Substitutions in a minibinder against ribosome-binding factor A

The target is ribosome-binding factor A from Bacteroidota: MESTRQSKISRLLQKDLSEIFQMESRNLFQGKMISVTRVRISPDLGLAKVYLSIFPSDQAESVLKEVKIQTKNLRRLLGNRVGKQLRVVPALSFYVDDSLDYIANIDSLLDK

The starting minibinder is: PPSGEFDREQSIRWLREILSFAREARDPADRQVLRRALRAQRRQYRDLGGDLGDKEIERLFREIEEALQ

Modelled complex:
């Protein structure tokens, strides 16, 4: 179970990374839509696993490759946004979020 | 320079982009990607203190849901 501090940092990172991807879409990612769907931070706060939903879906592998190439740049941009809130900016690891069939079905059932 | 504050205009621009894609997406995988994006945006909106009575934001969420049915 994540601590309160881990949860707060995860939400901060999700917000700031989402804005970075929205702002950099045209310049760095060829206009592809990249949504940050989840951030999981390690207990020592040194590593953040960042899960992405990428549209169009058939571009996910190529866009993820470009995101990984841009990791140092993305971490720098993140540090500019969170540098006063975090003593050390976590290292970033990026993954495609492929978890949705189950969650989408549950949401539909709960809405009936 | 940026802050961690809620940015209403950027949220509207992002939701309008999702809506545009949702209305044209026919591939089930693309539609699932857009459902993931919508769910994440809705959670983030709530977590950052977005105004739940904001009629334009609420309309955009509803229209995207309808487009992705």
């Amino acid at each position: 179970m994540e601590s309160t501090r881990q949860s707060k940092i995860s939400r901060l990172l999700q917000k700031d990374l989402s804005e970075i991807f929205q702002m950099e879409s045209r310049n760095l990612f060829q206009g592809k839509m990249i949504s940050v769907t989840r951030v999981r931070i390690s207990p020592d706060l040194g590593l953040a696993k960042v899960y992405l939903s990428i549209f169009p879906s058939d571009q996910a592998e190529s866009v993820l490759k470009e995101v990984k190439i841009q990791t140092k740049n993305l971490r720098r941009l993140l540090g500019n946004r969170v540098g006063k809130q975090l003593r050390v900016v976590p290292a970033l690891s990026f993954y495609v979020d492929d978890s949705l069939d189950y969650i989408a079905n549950i949401d539909s059932l709960l809405d009936k | 320079p940026p802050s961690g504050e809620f940015d209403r205009e950027q949220s509207i621009r992002w939701l309008r982009e999702i809506l545009s894609f949702a209305r044209e997406a026919r591939d089930p995988a693309d539609r699932q990607v857009l459902r993931r994006a919508l769910r994440a945006q809705r959670r983030q909106y709530r977590d950052l203190g977005g105004d739940l009575g904001d009629k334009e934001i609420e309309r955009l969420f509803r229209e995207i849901e309808e487009a992705l049915q």

Every structure and binding outcome described here is predicted by computation, and none has been measured.

The first mutant carries Gln10→Leu, in the binder's first helix, and is predicted to improve binding greatly. Gln10 hydrogen-bonds to the target's Gln22, whereas leucine rests against target Glu19, Gln22 and Met23. Even polar side chains have nonpolar stems, and together with the methionine these probably offer leucine a hydrophobic patch. This mutant becomes the baseline, the design on which new substitutions are made and judged.

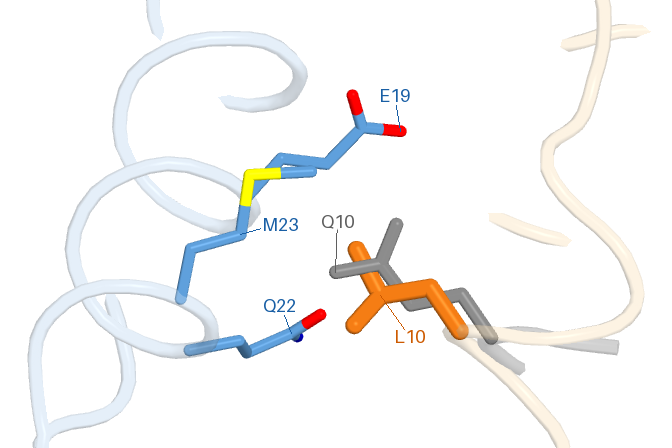
Gln10→Leu beside target Glu19, Gln22 and Met23, with the old side chain in gray, the new one in orange and target residues in blue. These views use one predicted model apiece and draw its polar contacts as dashes; the description keeps to bonds found in a majority of the models.

Leu48→Phe, in the second helix, also brings a large predicted improvement. Leucine touches target Lys15, while the ring reaches both Lys15 and Arg11, whose long side chains likely suit a broad aromatic face. Elsewhere, binder Glu5 and Gln32 gain hydrogen bonds, and binder Arg35 forms a salt bridge with target Asp101. Phe48 joins the baseline.

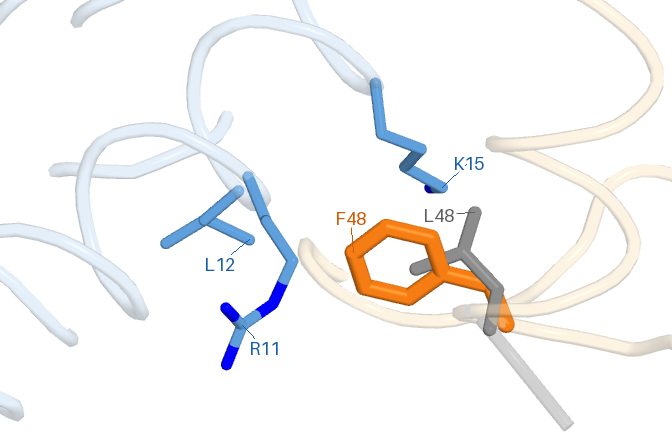
Leu48→Phe with target Arg11, Leu12 and Lys15.

Gln32→Arg + Val33→Gln is predicted to impair binding severely. Arg32 gives up glutamine's contacts with target Ser99 and Asp101. Gln33 hydrogen-bonds to target Ser53 but loses valine's fit against Ile54, Phe55 and Ser57. Trading nonpolar contact for a polar bond may be the cost, though either substitution could be responsible. Neither is kept.

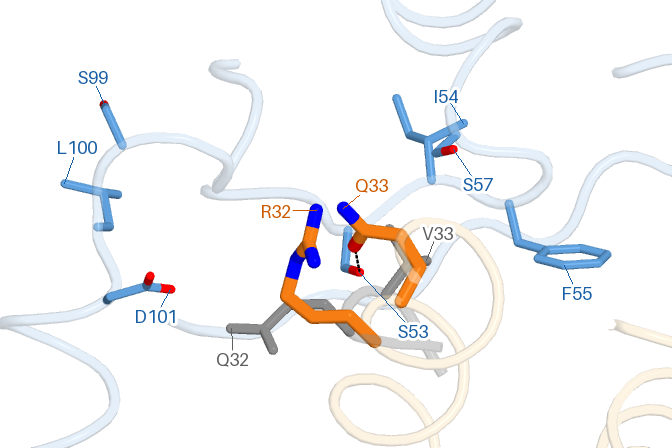
Gln32→Arg + Val33→Gln among target Ser53, Ile54, Phe55, Ser57, Ser99 and Asp101.

With Asp27→Gln + Arg39→Tyr, predicted binding is essentially unchanged. In the binder, loop residue Asp27 only grazes target Ser57, and Arg39 on the second helix leans on target Ala104. Neither replacement finds a lasting partner, which suggests that those contacts contribute little. The baseline stays.

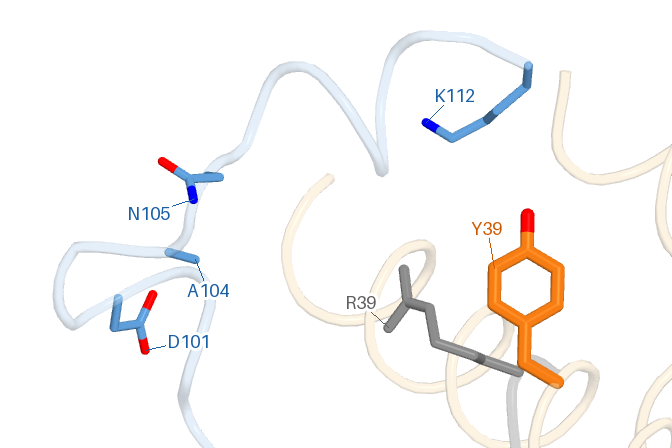
Arg39→Tyr near target Asp101, Ala104, Asn105 and Lys112.

Leu10→Lys sharply impairs predicted binding and is set aside. Where leucine covers target Glu19, Gln22 and Met23, lysine merely brushes Met23 and forms no salt bridge with the glutamate. Since glutamine also fares worse here, the patch appears to reward a nonpolar side chain more than a polar or complementary charged one.

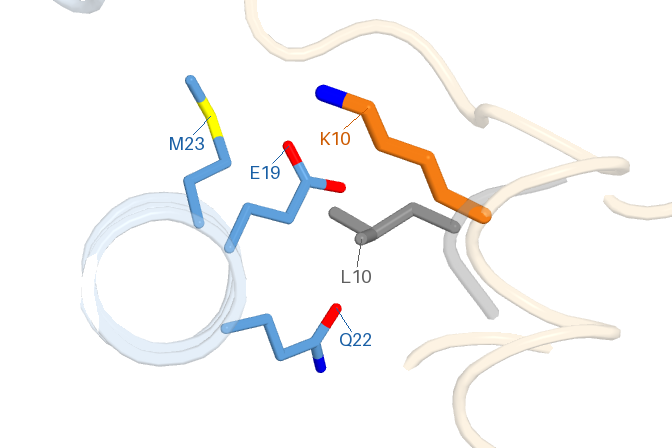
Leu10→Lys facing target Glu19, Gln22 and Met23.

Leu34→Asp, in the second helix, is predicted to impair binding heavily. Leucine lies against target Phe55. Aspartate still touches that ring and adds hydrogen bonds to target Ser57, but the binder shifts, and its Leu10 loses contact with target Glu19. A charge is probably a poor substitute for leucine beside the aromatic ring, whatever new bonds it makes. Leu34 is retained.

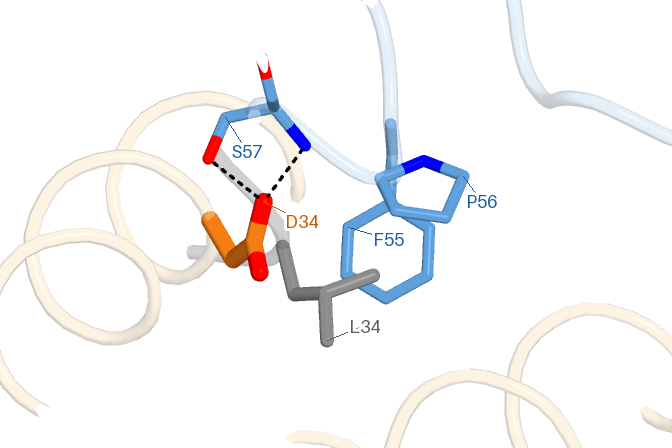
Leu34→Asp with target Phe55, Pro56 and Ser57, the old binder superimposed on the new pose.

Arg42→Met + Gln44→Ile, both in the second helix, is predicted to improve binding. Arg42 has no stable partner, whereas methionine reaches target Ile106 and Leu110. Ile44 keeps glutamine's contact with target Lys15 while dropping its hydrogen bond to Glu19. Added hydrophobic contact is a plausible cause, but the gain cannot be assigned to either substitution alone. Both enter the baseline.

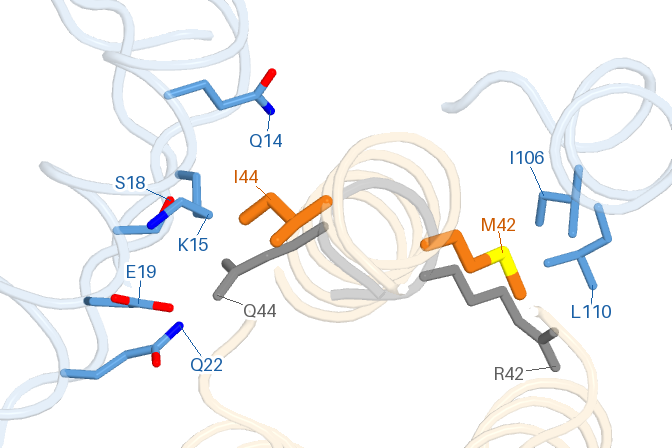
Arg42→Met + Gln44→Ile with target residues including Lys15, Glu19, Ile106 and Leu110.

Glu5→Gly, in the binder's N-terminal loop, makes no appreciable difference to predicted binding. Residue 5 hydrogen-bonds to target Lys15 through its own backbone, and glycine does the same, which likely explains why the side chain is dispensable. The baseline keeps Glu5.

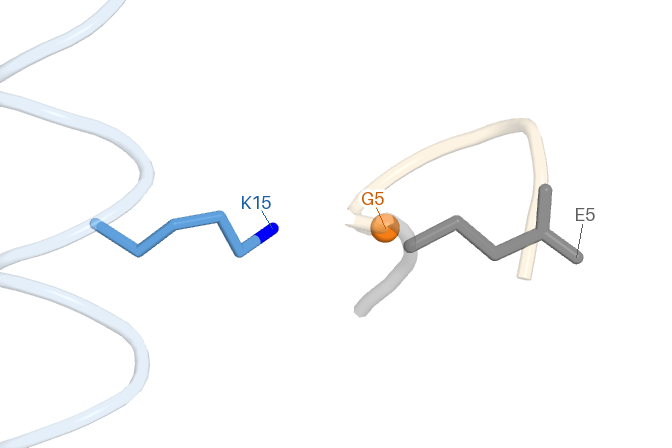
Glu5→Gly next to target Lys15.

Predicted binding also holds steady with Arg35→Asn. In the current baseline, arginine rests on target Asp101 without the earlier salt bridge, and the shorter asparagine makes only glancing contact with target Tyr102. The arginine contact seems to add little, and the substitution is not adopted.

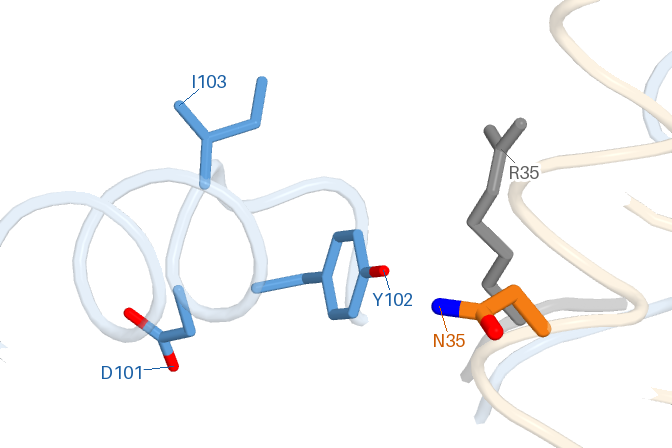
Arg35→Asn alongside target Asp101, Tyr102 and Ile103.

Asp30→Met + Ile44→Tyr is predicted to impair binding greatly. Asp30, early in the second helix, touches target Phe55 and hydrogen-bonds to both the backbone and side chain of Ser57. Methionine lies against target Phe55 and Pro56 but makes neither bond. Tyr44 keeps contact with target Lys15 and adds a hydrogen bond to Glu19. Losing the Ser57 bonds is a likely cause, although tyrosine's bulk may contribute. The pair is discarded.

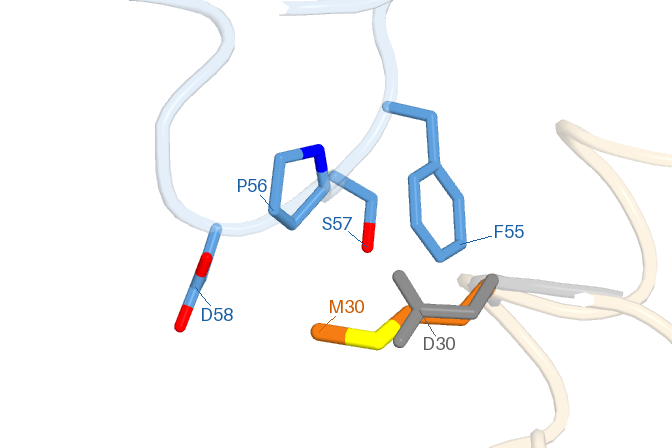
Asp30→Met beside target Phe55, Pro56, Ser57 and Asp58.

Arg43→Val leaves predicted binding about where it was. Arginine hydrogen-bonds to the backbone of target Thr37 and lies against Leu109, while valine just skims target Gln14. Binder Glu65 picks up a contact with target Ile106, but the contacts do not clearly explain why the losses are tolerated. Arg43 stays.

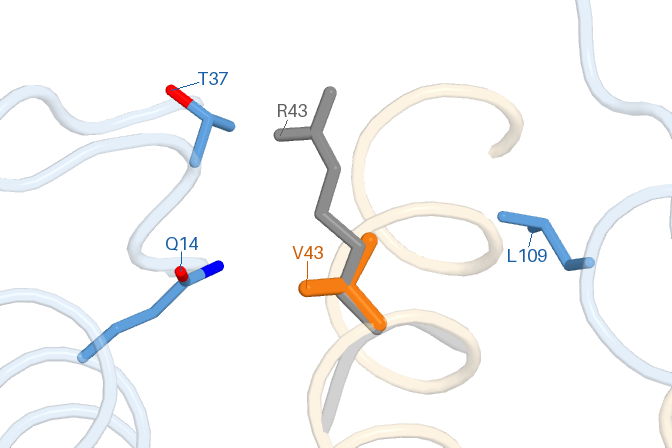
Arg43→Val with target Gln14, Thr37 and Leu109.

For Asp30→Phe, the prediction is a severe impairment. The mutant cannot be placed reliably on the target, so its contacts are unknown. Like methionine, phenylalanine lacks the carboxylate that bonds to target Ser57, which supports the inference that this site needs a small hydrogen-bond acceptor. The baseline keeps Asp30.

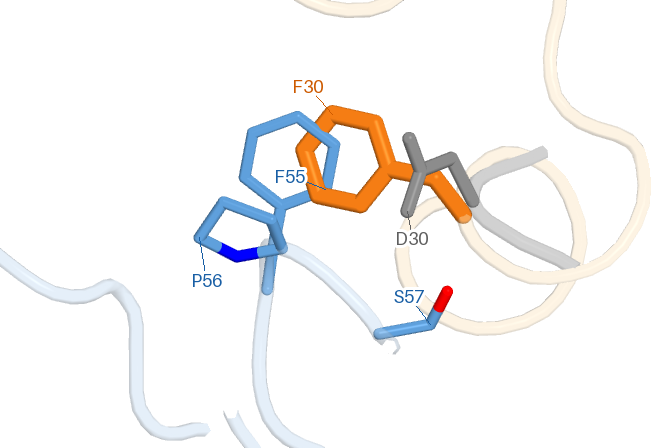
Asp30→Phe overlaid on the earlier design's pose, near target Phe55, Pro56 and Ser57.

Ala29→Val + Val33→Leu is predicted to have little effect on binding. Val29 makes fuller contact with target Ser57 than alanine does. Leu33 lets go of target Ser53 and Ile54, keeps Phe55 and Ser57, and reaches Leu100. Set beside the Gln33 mutant, this hints that position 33 can vary in size if it stays hydrophobic, though both mutants carry a second substitution. The baseline is unchanged.

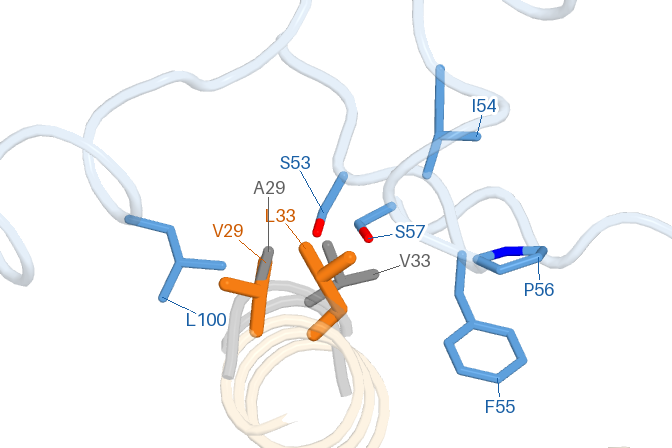
Ala29→Val + Val33→Leu among target Ser53, Ile54, Phe55, Ser57 and Leu100.

Ser3→Thr + Met42→Ser comes out level with the baseline in predicted binding and is not carried forward. Thr3 loses serine's contacts with target Asp16, Arg81 and Gln85, and Ser42 loses methionine's with Ile106 and Leu110. Both sets therefore look dispensable. Ile44 may account for more of the earlier paired gain than Met42, but it has not been introduced alone.

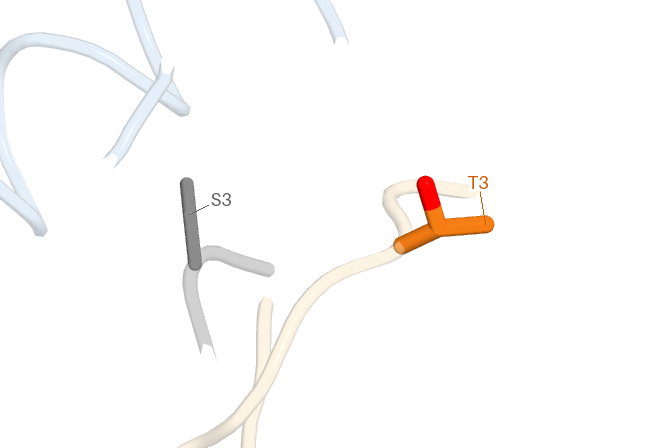
Ser3→Thr, with the old binder superimposed on the new pose and no target residue near enough to draw.

Gly4→Asn neither improves nor impairs predicted binding appreciably. Glycine sits at the very edge of contact with target Leu12, Lys15 and Gln85, and asparagine engages nothing consistently. This loop position appears peripheral, and Gly4 remains.

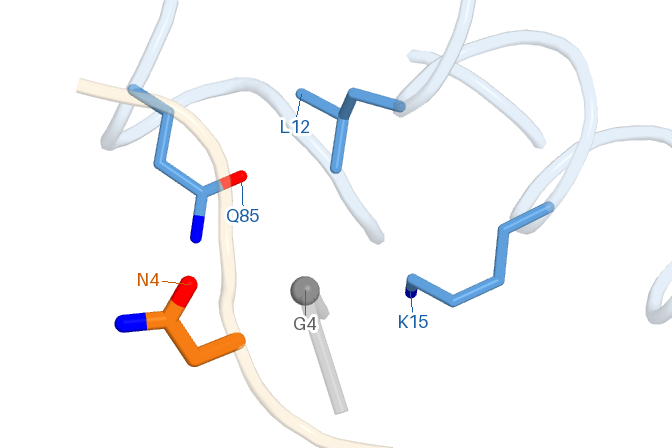
Gly4→Asn near target Leu12, Lys15 and Gln85.

Leu34→Ala is predicted to impair binding drastically, and no dependable bound arrangement emerges. Alanine adds no charge but removes most of the side chain that meets target Phe55. Together with the aspartate result, this suggests that hydrophobic bulk itself is needed here. Leucine stays in the baseline.

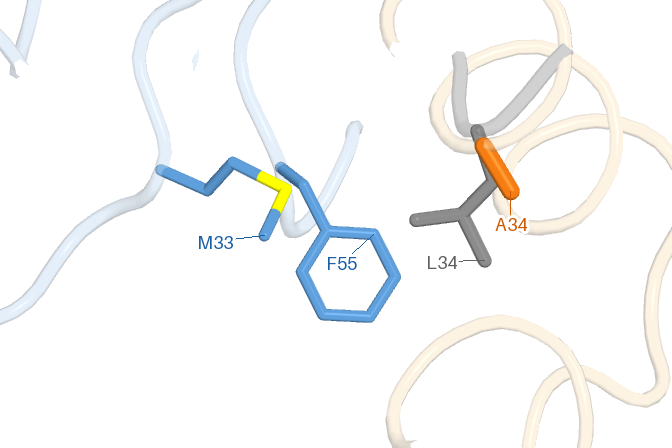
Leu34→Ala overlaid on the earlier design's pose, with target Met33 and Phe55.

Trp14→Asn, in the first helix, leaves predicted binding much the same. Tryptophan spans target Gln22 and Met33, while asparagine reaches only Gln22. Binder Ile18 and Phe21 also cover Met33 in the baseline, which may make the large ring redundant. The substitution is not taken up.

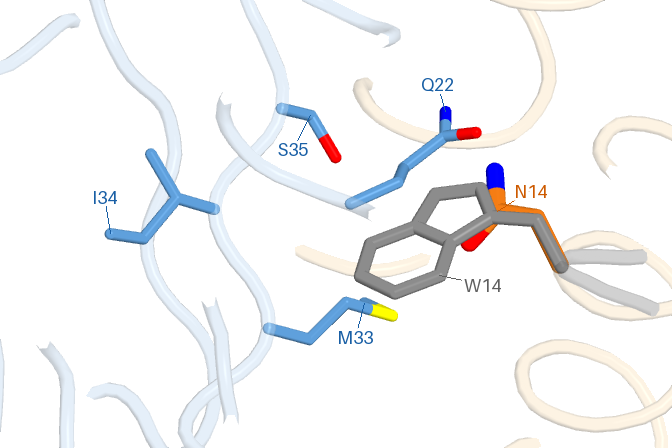
Trp14→Asn beside target Gln22, Met33, Ile34 and Ser35.

Arg35→Lys is predicted to be neutral for binding. The positive charge is preserved while the contact moves from target Asp101 to Ile103. With arginine, asparagine and lysine all faring alike, position 35 seems permissive, and the baseline stands.

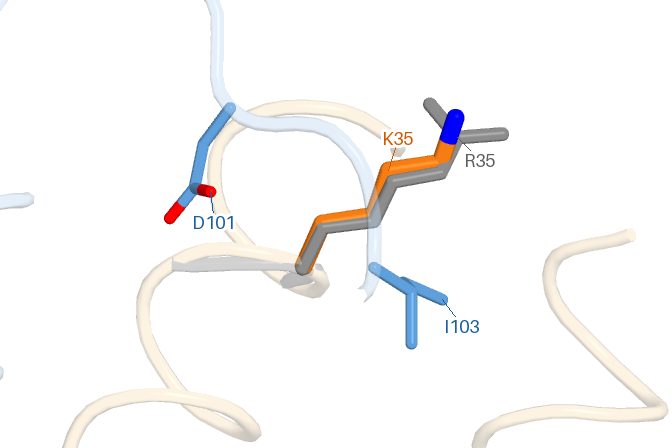
Arg35→Lys with target Asp101 and Ile103.

The best design overall carries Gln10→Leu + Arg42→Met + Gln44→Ile + Leu48→Phe and is predicted to bind far better than the starting minibinder. Its sequence is: PPSGEFDRELSIRWLREILSFAREARDPADRQVLRRALRAQMRIYRDFGGDLGDKEIERLFREIEEALQ

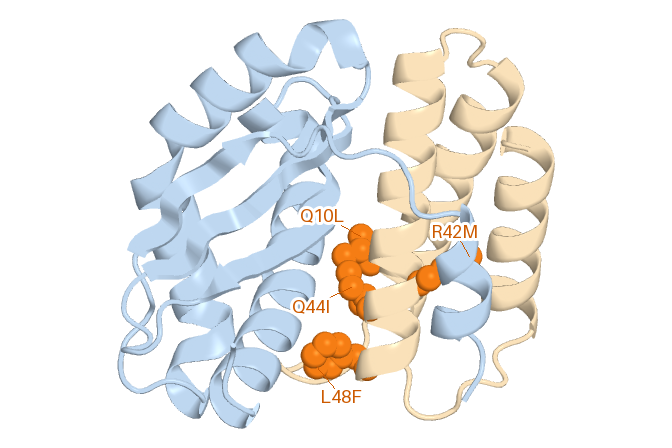
The whole final complex, with the target in pale blue, the binder in pale orange and the side chains that differ from the start as orange spheres.

Against this target, the predictions favor a binder that covers the helix running through target Arg11 to Met23 with nonpolar side chains. Binder position 10 does best with leucine against target Glu19, Gln22 and Met23, and position 48 with an aromatic ring against target Arg11, Leu12 and Lys15. Methionine at 42 and isoleucine at 44 help as a pair. Around target Phe55 and Ser57, the predictions favor a leucine-sized hydrophobe at binder position 34, a hydrogen-bonding aspartate at 30, and probably valine or leucine at 33.

The binder's N-terminal loop and positions 14, 35 and 43 tolerate the substitutions tried, without predicted gain. The choices to avoid are polar or charged side chains at 10, small or charged ones at 34, bulky nonpolar ones at 30, and possibly polar ones at 33. Near target Phe55, mutants that give up hydrophobic contact are predicted to bind worse even when they gain hydrogen bonds.